# Fitting a helical minibinder to a charged surface

How does a small protein grip a surface of charged side chains, exposed backbone and scattered nonpolar groups? Water already suits the polar atoms, so a binder must replace the hydrogen bonds it displaces. That is the problem at this site on a probable uroporphyrin-III C-methyltransferase from Actinomycetes.

The target sequence: MQPTVVRVARVADPAGPADGVRVLVERLWPRGTARTAVVLDGWYRGLAPSDELRTWYGHDPSRFAEFAERYRAELRETDRAAALDRLRELAAGGPVTLLTASGSPAISQAAVLAEVLTGEG

Our 67-residue starting minibinder: SRAERERLTRIATARYARRVQIAINTFRRSVRESGGRHFRKHLRHLLEELKEARENFRASLEETARQ

Every structure and effect we discuss is computed, and none has been confirmed by experiment. The binder meets the target with two helices, and each round edits the working design, meaning the best binder so far.

## 1. Glutamate 63 to glutamine

We begin on the binder's second helix, where Glu63 lies against the target's Arg35 and forms a salt bridge with it. With glutamine, the modelled interaction gets far weaker. No reliable binding arrangement emerges. Glutamine has nearly the same shape, so the missing charge is the likely cause.

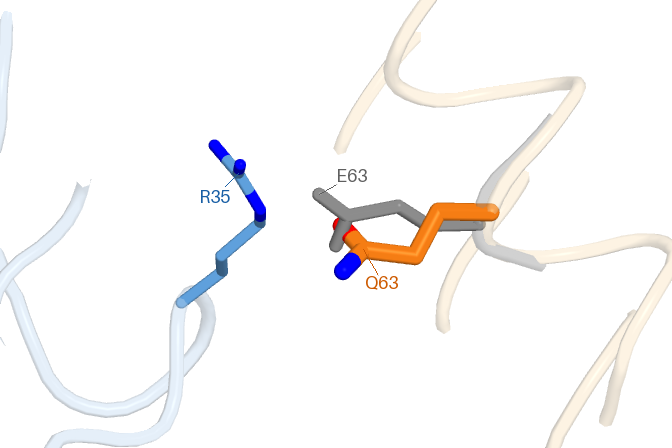
Glutamate 63 to glutamine, overlaid on the earlier pose, with the old side chain gray, the new one orange and the target's Arg35 blue. In every panel, a dashed line is a polar contact in that particular model; the text follows the consensus of the predictions, so the two can differ.

## 2. Arginine 15 to lysine

On the first helix, the binder's Arg15 hydrogen-bonds to the backbone of target Arg35. Lysine makes a much poorer predicted binder, with no dependable placement. The charge survives, which suggests that the shape of the hydrogen-bonding group matters.

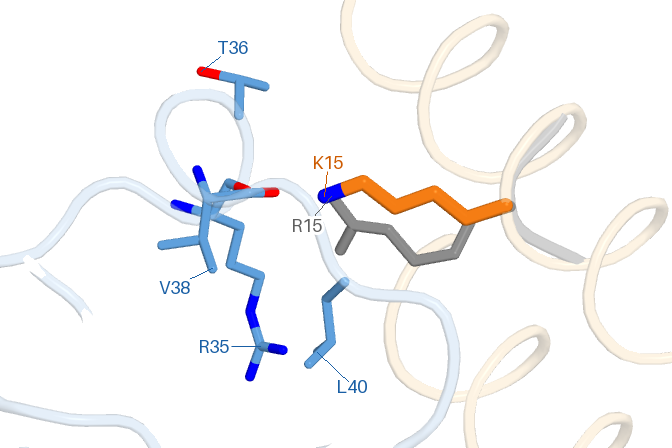
Arginine 15 to lysine, overlaid on the earlier pose beside target Arg35, Thr36, Val38 and Leu40.

## 3. Glutamate 48 to serine

The binder's Glu48 rests against the target's Arg86. Serine weakens the modelled interaction sharply, leaving the complex uncertain. Small and neutral, it probably offers that arginine too little surface or electrostatic attraction.

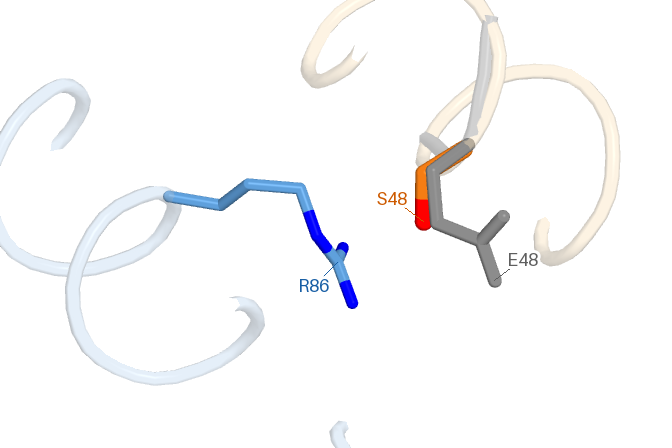
Glutamate 48 to serine, overlaid on the earlier pose near target Arg86.

## 4. Glutamate 49 to asparagine

Next door, the binder's Glu49 lies against target Tyr44 and Arg86, with a hydrogen bond to the tyrosine and a salt bridge to the arginine. The asparagine variant is a far better predicted binder and becomes the working design.

Asn49 touches and hydrogen-bonds to Arg86. Elsewhere, binder Arg15 meets target Val39, binder Arg19 bonds to the backbone of target Asp41, and binder Ala59 meets target Arg35, although binder Asn56 loses its bond to target Arg45. A shorter side chain may let both helices settle more favorably.

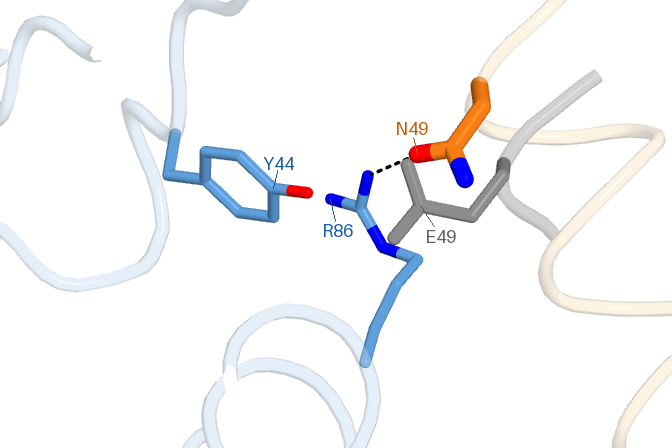
Glutamate 49 to asparagine, with target Tyr44 and Arg86.

## 5. Leucine 8 to glutamate

Early in the first helix, the binder's Leu8 leans on target Thr36. The modelled interaction gets much weaker with glutamate. Glu8 hardly reaches the threonine, the binder shifts, and its Arg15 loses hydrogen bonds to the backbone of target Arg35, Thr36 and Val38. Leucine's nonpolar contact may hold this end in register.

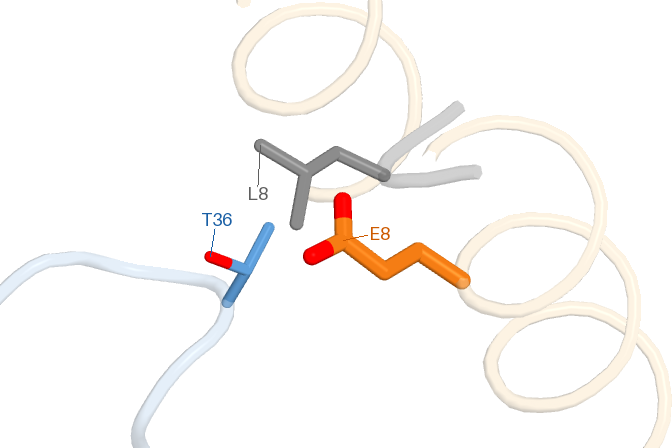
Leucine 8 to glutamate, beside target Thr36.

## 6. Glutamate 55 to threonine

The binder's Glu55, on the second helix, has no consistent target contact at this stage. Threonine gives a far poorer predicted binder, whose position is unresolved. The contacts do not explain this, though threonine's branched side chain generally suits helices less well.

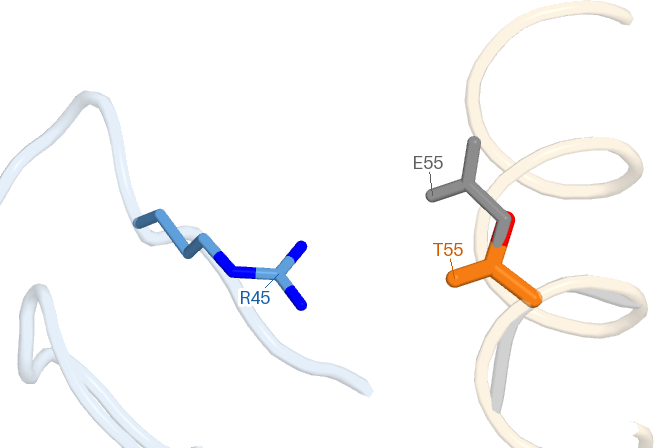
Glutamate 55 to threonine, overlaid on the earlier pose near target Arg45.

## 7. Leucine 8 to lysine

We return to binder Leu8 and its contact with target Thr36. Lysine leaves the modelled interaction far weaker, without a trustworthy pose. Both charges now fare badly, pointing to a preference for a nonpolar side chain.

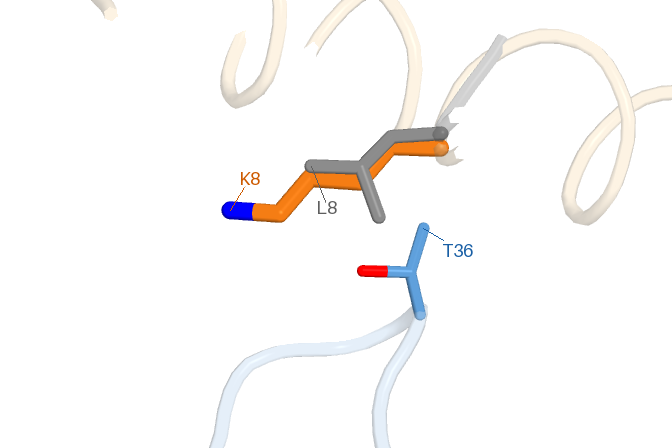
Leucine 8 to lysine, overlaid on the earlier pose beside target Thr36.

## 8. Arginine 19 to aspartate

In the working design, Arg19 on the first helix touches target Asp41 and hydrogen-bonds to its backbone. The aspartate variant is a much poorer predicted binder. It cannot be placed with confidence, plausibly because the neighboring carboxylates would repel.

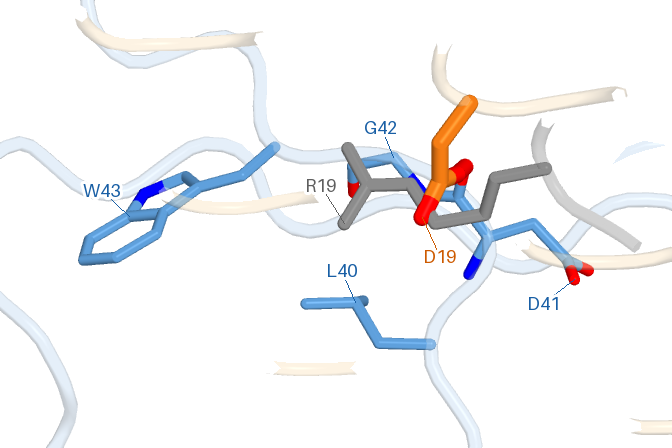
Arginine 19 to aspartate, with target Leu40, Asp41, Gly42 and Trp43.

## 9. Glutamate 48 to arginine

Binder Glu48 still sits against target Arg86. With arginine in its place, the modelled interaction gets far weaker and no clear docking emerges. Arginine has ample length, but it probably brings like charges together.

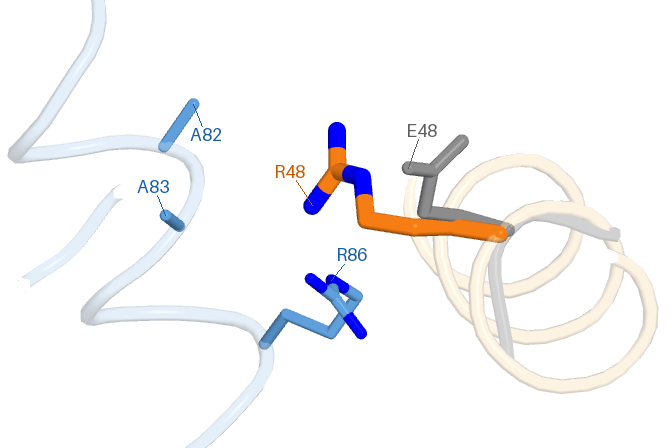
Glutamate 48 to arginine, overlaid on the earlier pose near target Ala82, Ala83 and Arg86.

## 10. Histidine 42 to leucine

From the second helix, binder His42 hydrogen-bonds to target Glu89. Leucine yields a far poorer predicted binder with no settled arrangement. Its hydrocarbon side chain cannot donate a hydrogen bond, which likely accounts for the drop.

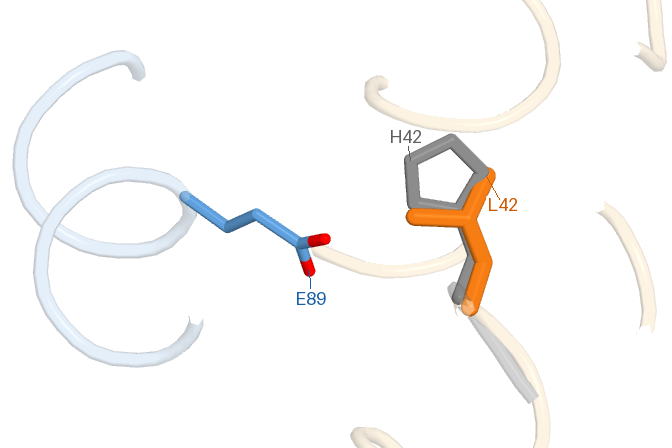
Histidine 42 to leucine, overlaid on the earlier pose beside target Glu89.

## 11. Serine 60 to threonine

Farther along that helix, binder Ser60 only grazes target Arg35 and Thr36. The modelled interaction is about the same with threonine, so serine stays. Thr60 rests on Arg35, while binder Arg15 loses contact with target Val39, and the two changes may cancel.

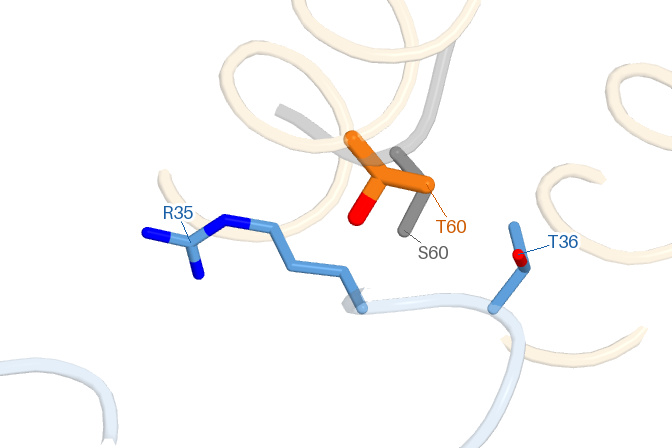
Serine 60 to threonine, with target Arg35 and Thr36.

## 12. Isoleucine 11 to valine

On the working design's first helix, Ile11 just brushes target Thr36. Valine makes a comparable predicted binder and is not carried forward. Its contact is equally faint, so isoleucine's extra carbon seems to contribute little.

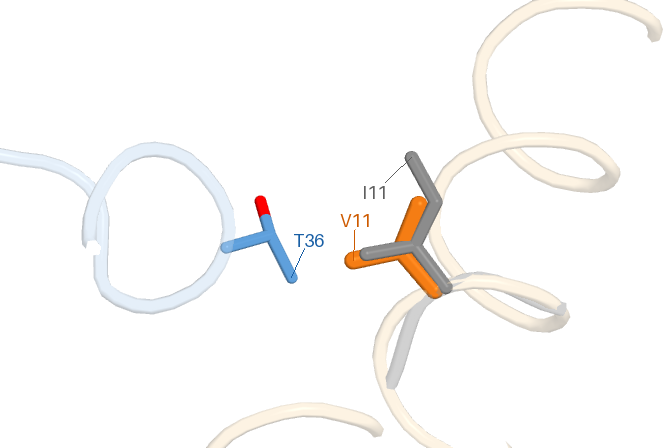
Isoleucine 11 to valine, beside target Thr36.

## 13. Histidine 42 to isoleucine

This round revisits binder His42, hydrogen-bonded to target Glu89. Isoleucine makes the modelled interaction much weaker, and the binder's placement becomes unreliable. Together with leucine, it suggests that nonpolar bulk cannot replace a polar partner for this carboxylate.

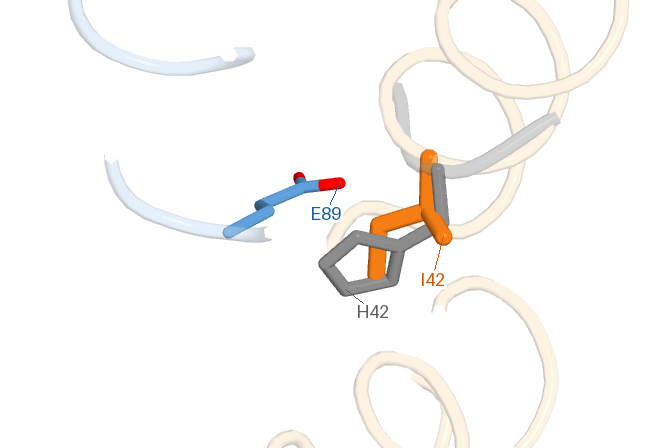
Histidine 42 to isoleucine, overlaid on the earlier pose near target Glu89.

## 14. Arginine 19 to glutamine

Recall that binder Arg19 contacts target Asp41 and bonds to its backbone. With glutamine, the modelled interaction gets stronger, and the edit joins Asn49 in the working design.

Gln19 lies against target Gly42, while binder Asn56 meets target Trp43 and regains its bond to target Arg45. Binder Arg15 gives up contacts with target Thr36 and Val39, and binder Lys41 loses a salt bridge to target Asp85. The tradeoff is hard to read, but a smaller, neutral side chain may fit this loop without aspartate's repulsion.

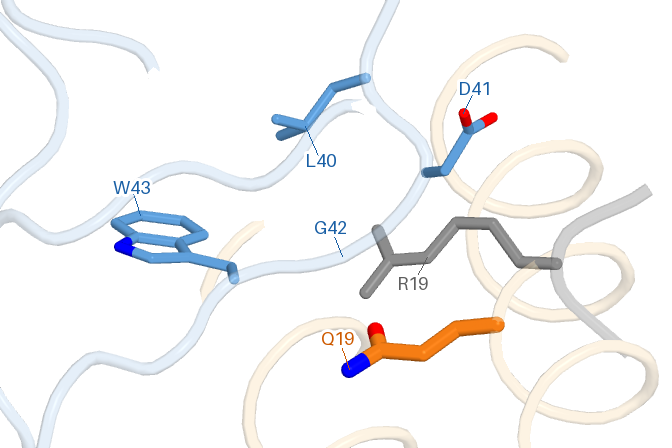
Arginine 19 to glutamine, with target Leu40, Asp41, Gly42 and Trp43.

## 15. Asparagine 56 to phenylalanine

On the second helix, binder Asn56 now touches target Trp43 and hydrogen-bonds to target Arg45. The phenylalanine variant is a better predicted binder, and we carry it forward.

The ring nestles among the target's Trp29, Arg35, Leu40 and Trp43. Covering this largely nonpolar patch probably outweighs the lost hydrogen bond. Binder Gln19 also trades target Gly42 for a bond to the Asp41 backbone, binder Lys41 recovers its bridge to target Asp85, and binder Asn49 gains packing against target Arg86.

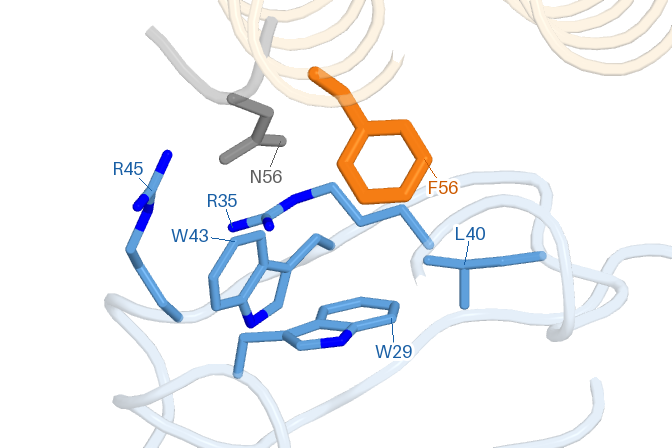
Asparagine 56 to phenylalanine, with target Trp29, Arg35, Leu40, Trp43 and Arg45.

## 16. Arginine 15 to glutamine

Binder Arg15 now hydrogen-bonds to the backbone of target Arg35 and Val38. Glutamine leaves the modelled interaction essentially unchanged, so arginine remains. Gln15 keeps the Val38 bond, while binder Gln19 switches to the backbone of target Leu40 and binder Glu52 swaps target Arg86 for Arg45. In this design, a flat hydrogen-bond donor appears sufficient without a charge.

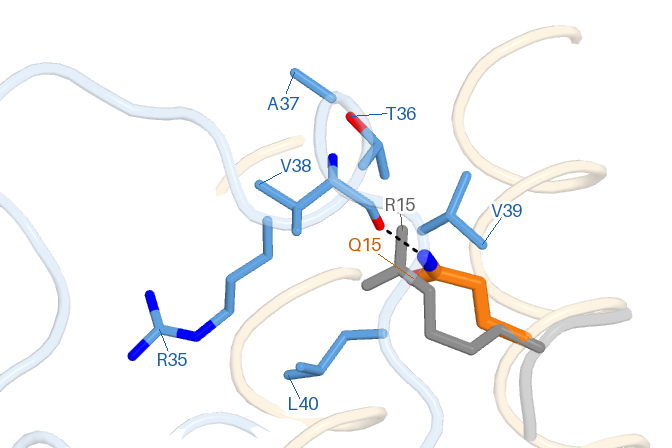
Arginine 15 to glutamine, along target residues Arg35 through Leu40.

## 17. Asparagine 49 to aspartate

Binder Asn49 touches target Arg86 and hydrogen-bonds to it. Aspartate gives a similar predicted binder, and the working design keeps asparagine. Asp49 forms a salt bridge with Arg86, and binder Lys41 adds one with target Glu89. Since a short acid is tolerated, glutamate's drawback is more likely length than charge.

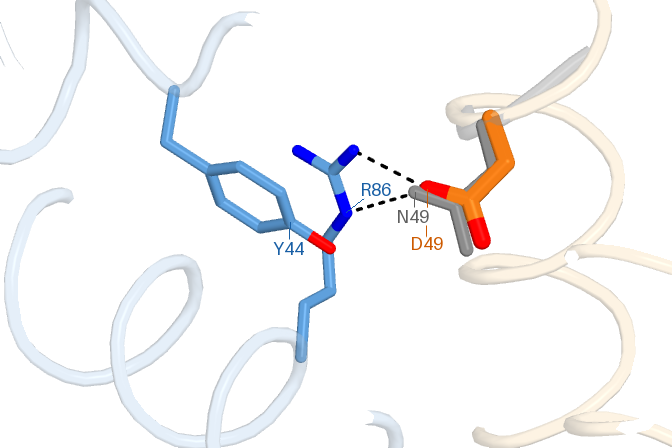
Asparagine 49 to aspartate, with target Tyr44 and Arg86.

## 18. Arginine 18 to threonine

On the first helix, binder Arg18 lies against target Asp41 in a salt bridge. The modelled interaction holds about level with threonine, and the edit is set aside.

Thr18 scarcely contacts Asp41. Binder Arg15 exchanges its bond to target Arg35 for contacts with Thr36 and Val39, binder Gln19 moves its backbone bond to target Leu40, and binder Glu52 loses its bridge to target Arg86. The rearrangement may compensate, or the Asp41 salt bridge may simply be worth little.

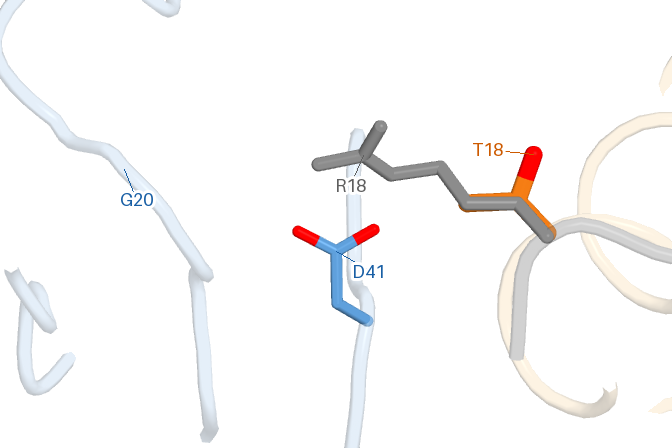
Arginine 18 to threonine, with target Gly20 and Asp41.

## 19. Arginine 15 to tryptophan

Again we start from binder Arg15, bonded to the backbone of target Arg35 and Val38. Tryptophan makes a poorer predicted binder, so arginine stays. The ring rests on target Val39 but makes neither bond. Binder Gln19 shifts its bond to target Leu40, and binder Glu52 loses target Arg86. Packing apparently cannot repay the lost backbone hydrogen bonds.

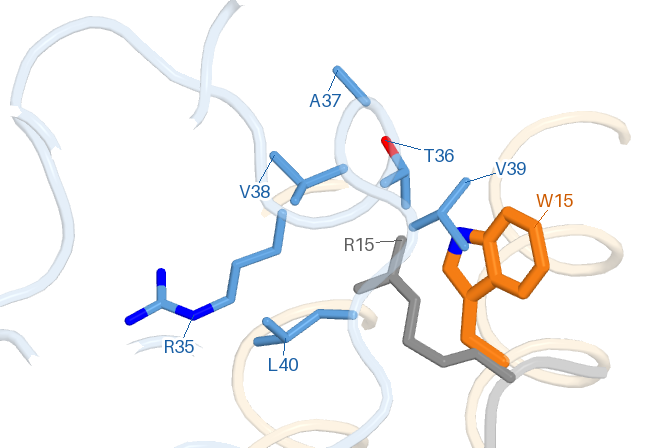
Arginine 15 to tryptophan, along target residues Arg35 through Leu40.

## What this target wants

The best design overall comes from round 15 and combines glutamate 49 to asparagine, arginine 19 to glutamine and asparagine 56 to phenylalanine. It is a far better predicted binder than the start, with a confidently modelled interface.

Its sequence: SRAERERLTRIATARYARQVQIAINTFRRSVRESGGRHFRKHLRHLLENLKEAREFFRASLEETARQ

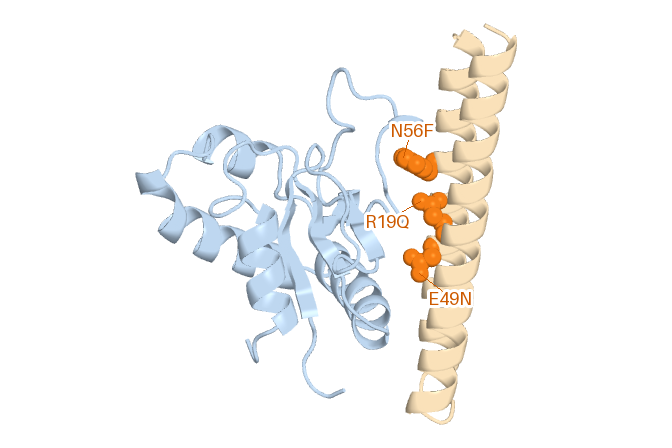
The final complex, with the target pale blue, the binder pale orange and the side chains that differ from the start as orange spheres.

On the binder's first helix, the predictions favor nonpolar Leu8 against target Thr36, arginine or glutamine at 15 to bond with the target's loop backbone, and neutral Gln19 beside target Asp41. Binder Ile22, Thr26, Arg29 and, on the second helix, His45 also make contacts but remain untested.

Along that second helix, they favor hydrogen-bonding His42 for target Glu89, acidic Glu48 and a short polar residue at 49 for target Arg86, aromatic Phe56 for the patch around target Trp29 and Trp43, and charged Glu63 for target Arg35. Binder Glu55, which ends up bridging to target Arg45, also looks worth keeping. Binder positions 11, 18 and 60 tolerate the edits tried.

The predictions argue against giving the binder a charge at 8, lysine or tryptophan at 15, aspartate at 19, aliphatic side chains at 42, serine or arginine at 48, threonine at 55, or glutamine at 63.